# Substitutions in an antibody Fv modelled against a Pseudomonas AlpA family phage regulatory protein

Target sequence: MSQAEVTESQRTVDELLPTRLVEKATGLERQTLVRLPGFPRFVVLSMRADGRPAKIAWLKSEVDAWILARAAQRKPTQAPTEPA

Starting Fv, with heavy (HC) and light (LC) chains each numbered sequentially: VH: QVQLVQSGGGLVKPGGSLRLSCAASGFTFSSYLMSWIRQAPGKGLEWVSDIAPLDDSGEYADFVKGRLTISRDNVKNSMYLHMNSLRVEDTAVYYCARLDSDDAVWGQGTLVTVSA VL: EIVMTQSPGTLSLSPGETATLSCRASQMISDDYVAWYQQRRGQAPRLLIYGASNRYTDTPDRFRGSGSGTDFILTISRLEPEDFAVYYCQYLYNPPVTFGQGTKLEIK

Structure prediction before any mutation:
């Protein structure tokens, strides 16, 4: 991997994912996600006149990190106990 | 500076009503779930209600039995607890809070006294 | 519904000693959502420990959280006079947020 390739990769701007893709990626409904402790907070893209968010998105890197963290919490298959 | 500033408490007779207010600053209020926690004199902390972002849906502890209503105004960055049919056992300090997995922000507390 | 049960209800110690406060969950829970709060008389609760074992900003290093699963411990070494307060464990799984009933740490 050349230095230019590494530098270009490090400059890549994150992606904003719409709700439907985050629901698909996590298997959870939006109403659940916005109440879920530790799940990334959404970015507000536009507001209604009453101040309620109208259009929202999530940063892909944050959602991916959350998914990986959840995968890391899986209980392993019970392995045989090693004799001491 | 992240801050929650409360107002609206006081003395009320049983059956009365009050509205508690919580003004937020220093964070994107509309993106956060917000909570009300209460503490009766000499007692522990007790969850009362929370309000989700987006749909502003509220959840409530069983002991409120439809007597309390949570709401938010994202233009004013404020959350409210509308209290009706108040009882002596509702006497407590009421806190607004933003409770996260790695952080917490508490208001200073508002005393509600329900007494004949 | 998850219940957090604290023990002892009251703990009487002298400055310089070590306090051990216990919090038990009614079932297995993720330690990512466990927190400890200090509440001094007349003040709002103050976050000390989050994620069962991580010290919050400005929490002195004499405060240590440990435990997992159902059993969580707050240890306070070298007690200072300002440490005599009420301590609450919290489980932040929404909804509802659950608090233990508190442990009062009192002098003597």

All structures, and all gains or losses in binding, are computed rather than measured.

## Mutant 1: LC Y33F/N94L

LC Y33 packs against target P37 and hydrogen-bonds to its backbone, while LC N94 grazes target R35 and P37. The mutant is a far poorer predicted binder, so the starting design remains the incumbent. No reliable pose emerges. Both substitutions remove polar groups, but neither can be singled out.

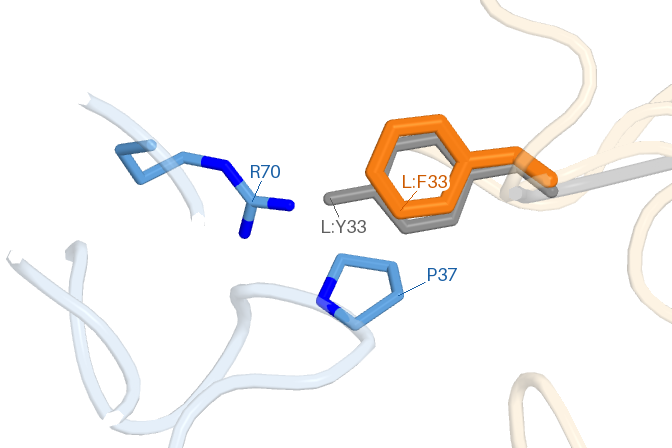
LC Y33F near target P37 and R70, overlaid on the earlier pose, with old side chains gray, new ones orange and target residues blue. Throughout, dashed lines are the polar contacts of just the one model drawn; only those that persist from model to model count as bonds in the text.

## Mutant 2: HC S30I/Y32R and LC Y33R

HC S30 touches target P53, while HC Y32 and LC Y33 pack against and hydrogen-bond to target R41 and P37, respectively. The modelled interface improves, and this mutant becomes the incumbent. HC I30 reaches target V44 and M47 as well as P53. Both arginines keep the packing without the hydrogen bonds, and HC R32 puts positive charge beside target R41. The added hydrophobic contact probably outweighs these costs.

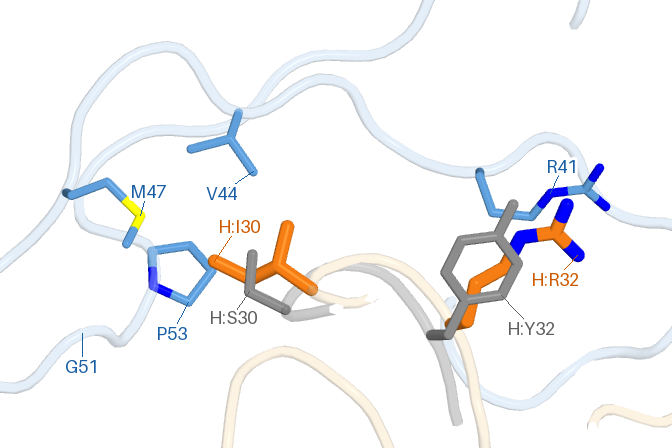
HC S30I/Y32R with target R41, V44, M47 and P53.

## Mutant 3: HC R32Y/D56Y

HC R32 lies against target R41, and HC D56 forms a salt bridge with target R52. The pair is predicted to improve binding and is carried forward. The restored HC Y32 packs on target R41 without charge repulsion, and HC Y56 trades the salt bridge for packing on target R52. Aromatic rings lie well against arginine, so either substitution could contribute.

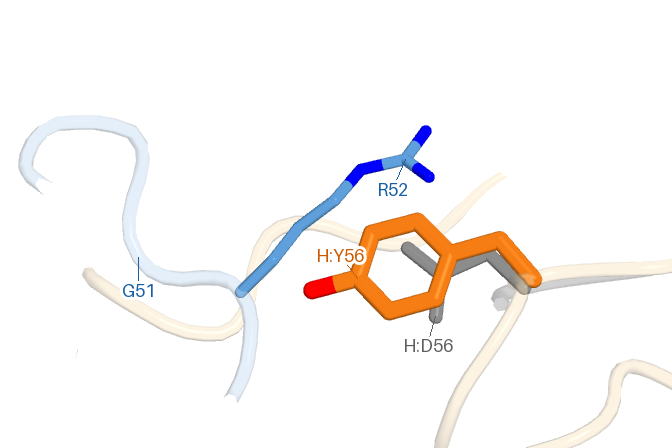
HC D56Y with target G51 and R52.

## Mutant 4: HC S31A/L33R and LC N94K

HC S31 contacts target F42, HC L33 target R35, and LC N94 target P37. The modelled interface deteriorates sharply. HC A31 adds contact with target R41, but LC K94 disengages. HC R33 hydrogen-bonds to the backbone of target R35, which loses its salt bridge to HC D50 and pairs with HC D55. The incoming arginine may disturb the site that holds target R35.

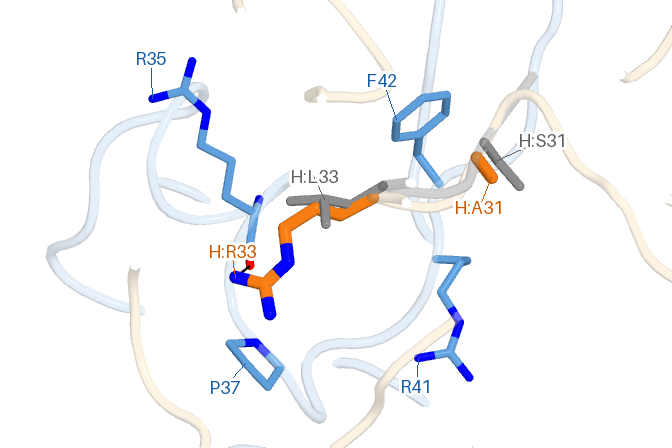
HC S31A/L33R with target R35, P37, R41 and F42.

## Mutant 5: LC R33G/L92R

LC R33 and LC L92 both rest against target P37. This mutant is a poorer predicted binder than the incumbent. LC G33 makes no stable contact, and LC R92 only brushes the proline. Although LC Y93 picks up that contact, the proline ring has probably lost useful nonpolar cover.

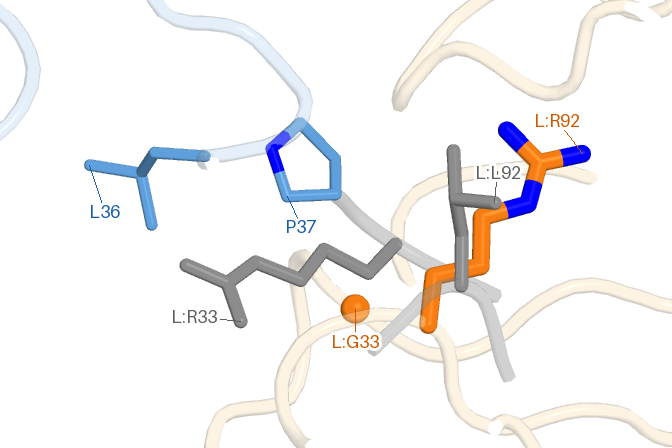
LC R33G/L92R with target L36 and P37.

## Mutant 6: HC I51W/S101T and LC S30H

All three original residues are marginal contacts: HC I51 with target R35, HC S101 with target P37 and G38, and LC S30 with target Q73. The combination is predicted to impair binding. HC T101 packs more closely, LC H30 skims target K75, and HC W51 holds no contact. HC S57 stops hydrogen-bonding to target R35 and HC L54 leaves target I56, suggesting that tryptophan distorts CDR-H2.

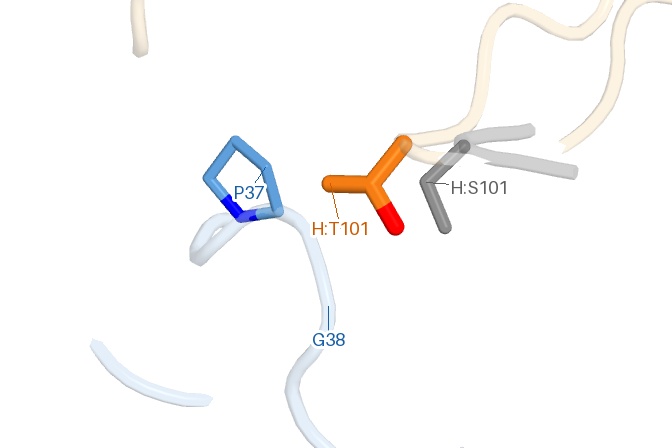
HC S101T with target P37 and G38.

## Mutant 7: HC I51V and LC S30Y

HC I51 lies at the fringe of target R35, and LC S30 at that of target Q73. The modelled interface deteriorates. Neither replacement engages the target steadily. The neighbouring LC D32 loses its salt bridge to target R70, but the contacts offer no firm explanation.

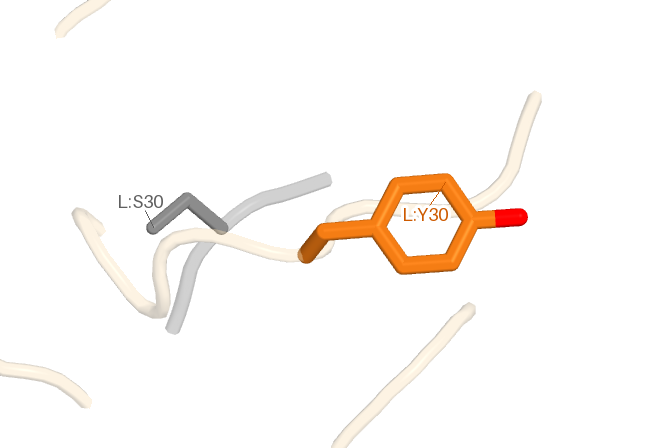
LC S30Y, with the old binder overlaid on the new pose and no target residue near enough to draw.

## Mutant 8: HC A52W/S101E

HC A52 packs against target R35, and HC S101 lightly touches target P37 and G38. The substitutions are predicted to impair binding severely, and no dependable pose is found. Tryptophan may not fit where a methyl group meets the target, though the added charge could also be responsible.

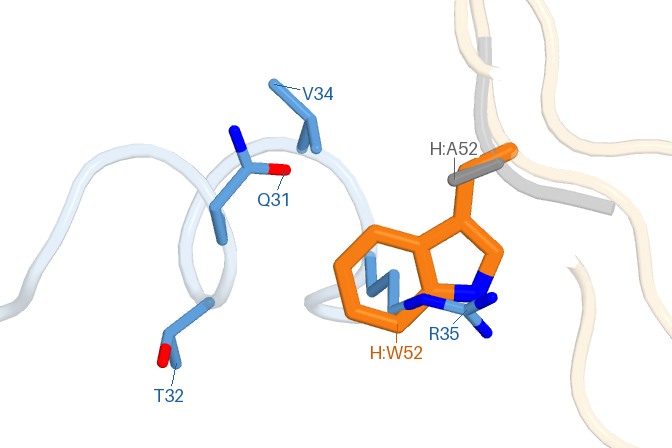
HC A52W near target V34 and R35, overlaid on the earlier pose.

## Mutant 9: LC D32I/R33Y

LC D32 forms a salt bridge with target R70, and LC R33 contacts target P37. The result is a better predicted binder and the new incumbent. LC I32 packs along target R70 and Q73, and the restored LC Y33 covers target P37. In CDR-H3, HC D100 and HC S101 gain hydrogen bonds to the backbone of target G38. Closer seating of this target loop plausibly more than repays the lost salt bridge.

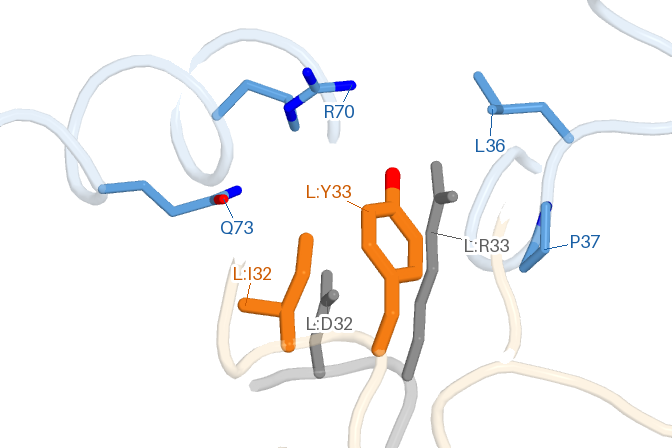
LC D32I/R33Y with target L36, P37, R70 and Q73.

## Mutant 10: HC Y32E/D100N

HC Y32 packs on target R41, and HC D100 hydrogen-bonds to the backbone of target G38. Predicted binding is essentially unchanged, and the incumbent stays. HC E32 adds a salt bridge to target R41. HC N100 keeps the bond to target G38, which evidently needs no charge, but HC S101 loses its own. The gain and loss may cancel.

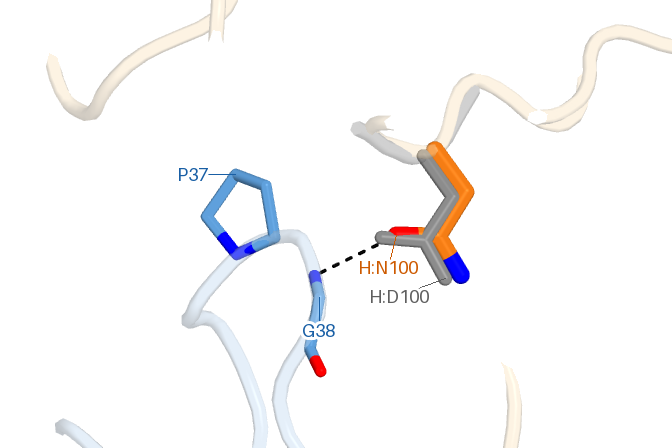
HC D100N with target P37 and G38.

## Mutant 11: HC L54D/Y56I

HC L54 nestles among target R30, V34, F42, P53 and I56, while HC Y56 lies against target R52. The mutant is a much poorer predicted binder. The pose shifts, with HC D54 keeping only a salt bridge to target R30 and HC I56 scarcely reaching target R52. An ion pair seems a poor exchange for filling a largely hydrophobic pocket.

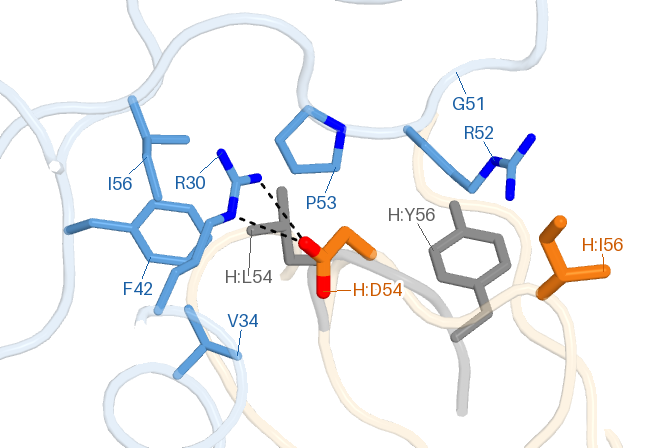
HC L54D/Y56I with target R30, V34, F42, R52, P53 and I56.

## Mutant 12: HC P53F and LC S30L

HC P53 packs against target V34 and F42, and LC S30 grazes target Q73. The modelled interface deteriorates markedly. HC F53 keeps the same partners and LC L30 reaches target Q78, but backbone hydrogen bonds from target G51 to HC N74 and from target G38 to HC S101 disappear. New salt bridges elsewhere do not compensate. Proline's rigidity may help shape CDR-H2, although the contacts leave the size of the loss unexplained.

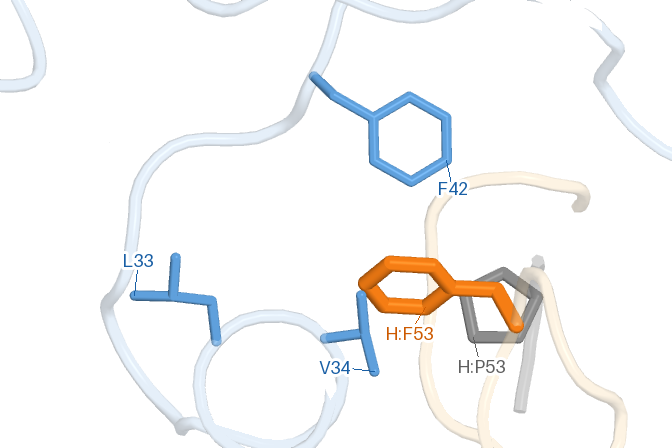
HC P53F with target L33, V34 and F42.

## Mutant 13: HC L54W and LC S30D

HC L54 occupies the pocket around target V34 and F42, whereas LC S30 hardly meets target Q73. These substitutions are predicted to impair binding greatly. HC W54 gains target Q31 but leaves target F42 and P53, and LC D30 has no steady partner. The pose moves, pulling HC I30 off target V44 and HC A52 off target R35. Tryptophan is probably too large for the pocket.

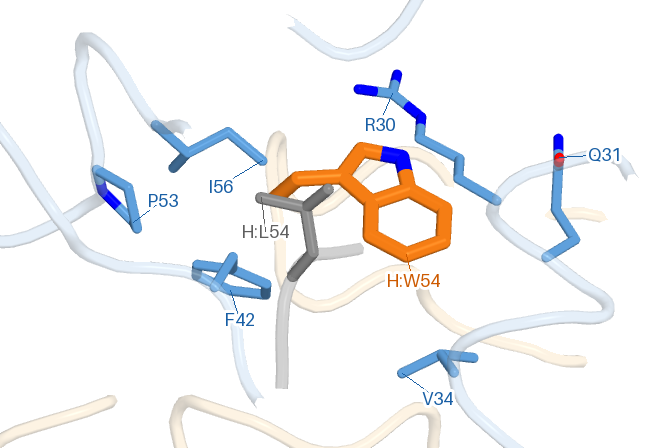
HC L54W with target R30, Q31, V34, F42, P53 and I56.

## Mutant 14: HC I30D/D50T

HC I30 covers target V44, M47 and P53, and HC D50 pairs with target R35. A far poorer predicted binder results. HC D30 barely meets the nonpolar patch, and HC T50 cannot replace the salt bridge. Each substitution removes a well-matched interaction, so both may contribute.

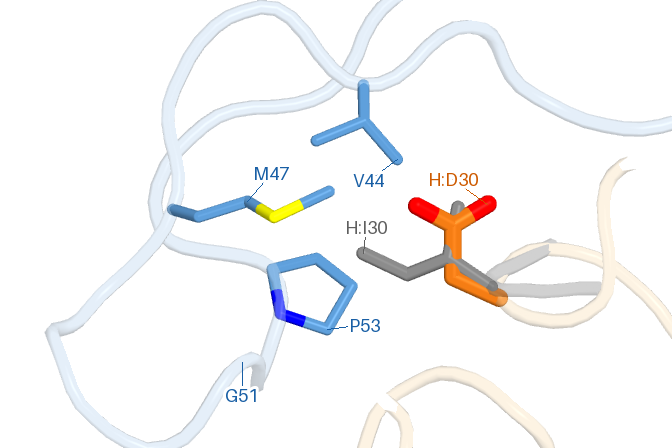
HC I30D with target V44, M47, G51 and P53.

## Mutant 15: HC D55W/D100E

HC D55 brushes target R52, and HC D100 bonds to the backbone of target G38. The modelled interface deteriorates substantially. HC W55 packs on target R52, but HC E100 only skims target R41. Target G38 loses its hydrogen bonds to CDR-H3, and target R35 those to HC S57. The extra packing apparently cannot offset this damage.

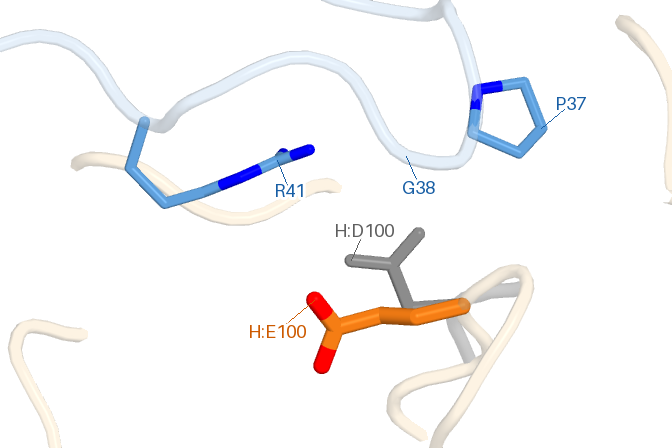
HC D100E with target P37, G38 and R41.

## Mutant 16: HC L33W/A52S

HC L33 and HC A52 both pack against target R35. The pair is predicted to impair binding. HC W33 contacts target V34 and R35 and hydrogen-bonds to the former's backbone, yet HC S52 disengages and HC S57 loses its bonds to target R35. The indole may crowd the site around that arginine.

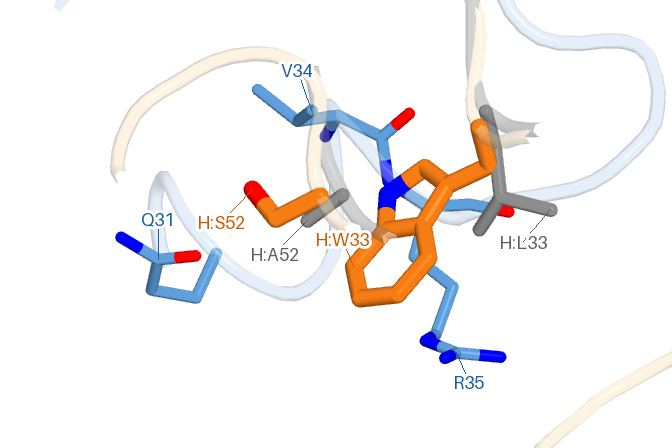
HC L33W/A52S with target Q31, V34 and R35.

## Mutant 17: HC L33E/L54R

HC L33 flanks target R35, and HC L54 fills the pocket beside target F42. This mutant is a much poorer predicted binder, with no trustworthy pose. Both substitutions put charge where leucine packed, and an arginine in the pocket could also be repelled by target R30.

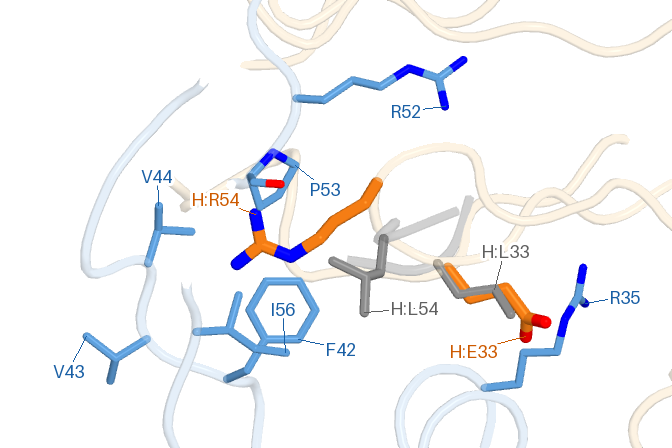
HC L33E/L54R near target R35, F42, R52, P53 and I56, overlaid on the earlier pose.

## Mutant 18: HC P53G/L54M

HC P53 and HC L54 share target V34 and F42, with the leucine also reaching target R30, P53 and I56. The modelled interface deteriorates. HC M54 keeps the pocket contacts except target P53, while HC G53 loses the proline's packing. Methionine appears a closer mimic than the other replacements for this leucine, but glycine may loosen the loop.

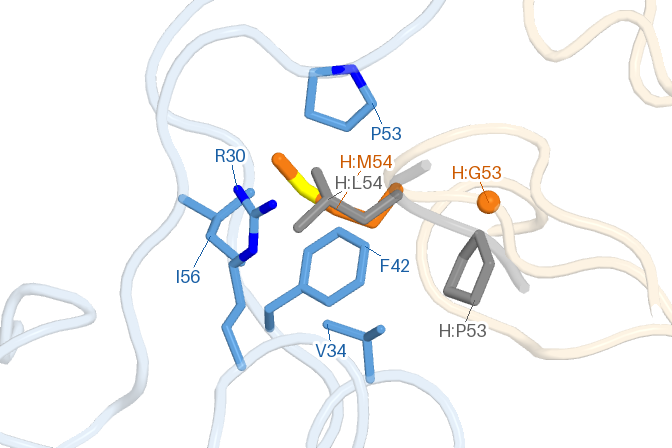
HC P53G/L54M with target R30, V34, F42, P53 and I56.

## Final design and the target's preferences

The best design is mutant 9, which differs from the start by HC S30I/D56Y and LC D32I. It is a far better predicted binder, with a confidently modelled interface.

Final sequence: VH: QVQLVQSGGGLVKPGGSLRLSCAASGFTFISYLMSWIRQAPGKGLEWVSDIAPLDYSGEYADFVKGRLTISRDNVKNSMYLHMNSLRVEDTAVYYCARLDSDDAVWGQGTLVTVSA VL: EIVMTQSPGTLSLSPGETATLSCRASQMISDIYVAWYQQRRGQAPRLLIYGASNRYTDTPDRFRGSGSGTDFILTISRLEPEDFAVYYCQYLYNPPVTFGQGTKLEIK

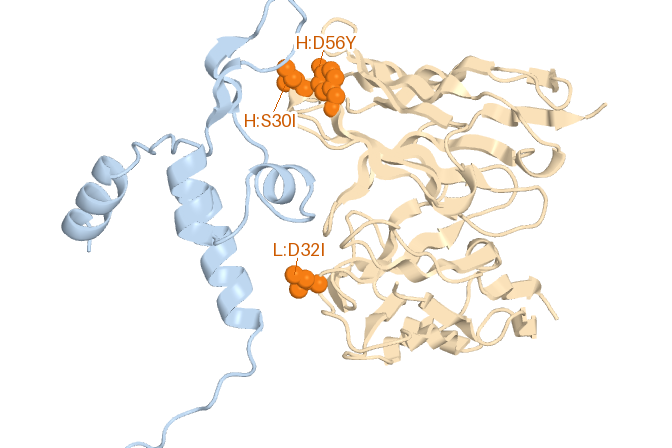
The final complex, with the target pale blue, the binder pale orange and side chains differing from the start as orange spheres.

Because substitutions came in groups, individual preferences are inferred. The predictions favor a hydrophobic core in which HC L54 fills the pocket at target V34, F42, P53 and I56, supported by a rigid HC P53, while HC I30 covers target V44 and M47. Target R35 is best held by acidic HC D50, hydrogen-bonding HC S57, and nonpolar HC L33 and HC A52. Target P37 suits packing by LC Y33 and LC L92, and the backbone of target G38 suits short polar side chains at HC 100 and HC 101.

Target R41, R52 and R70 do not appear to require acidic partners, since packing by HC Y32, HC Y56 and LC I32 serves well. The predictions disfavor charge at HC 30, HC 33 or HC 54, added bulk at HC 51 to HC 55, and new contacts gained at the expense of the network around target R35.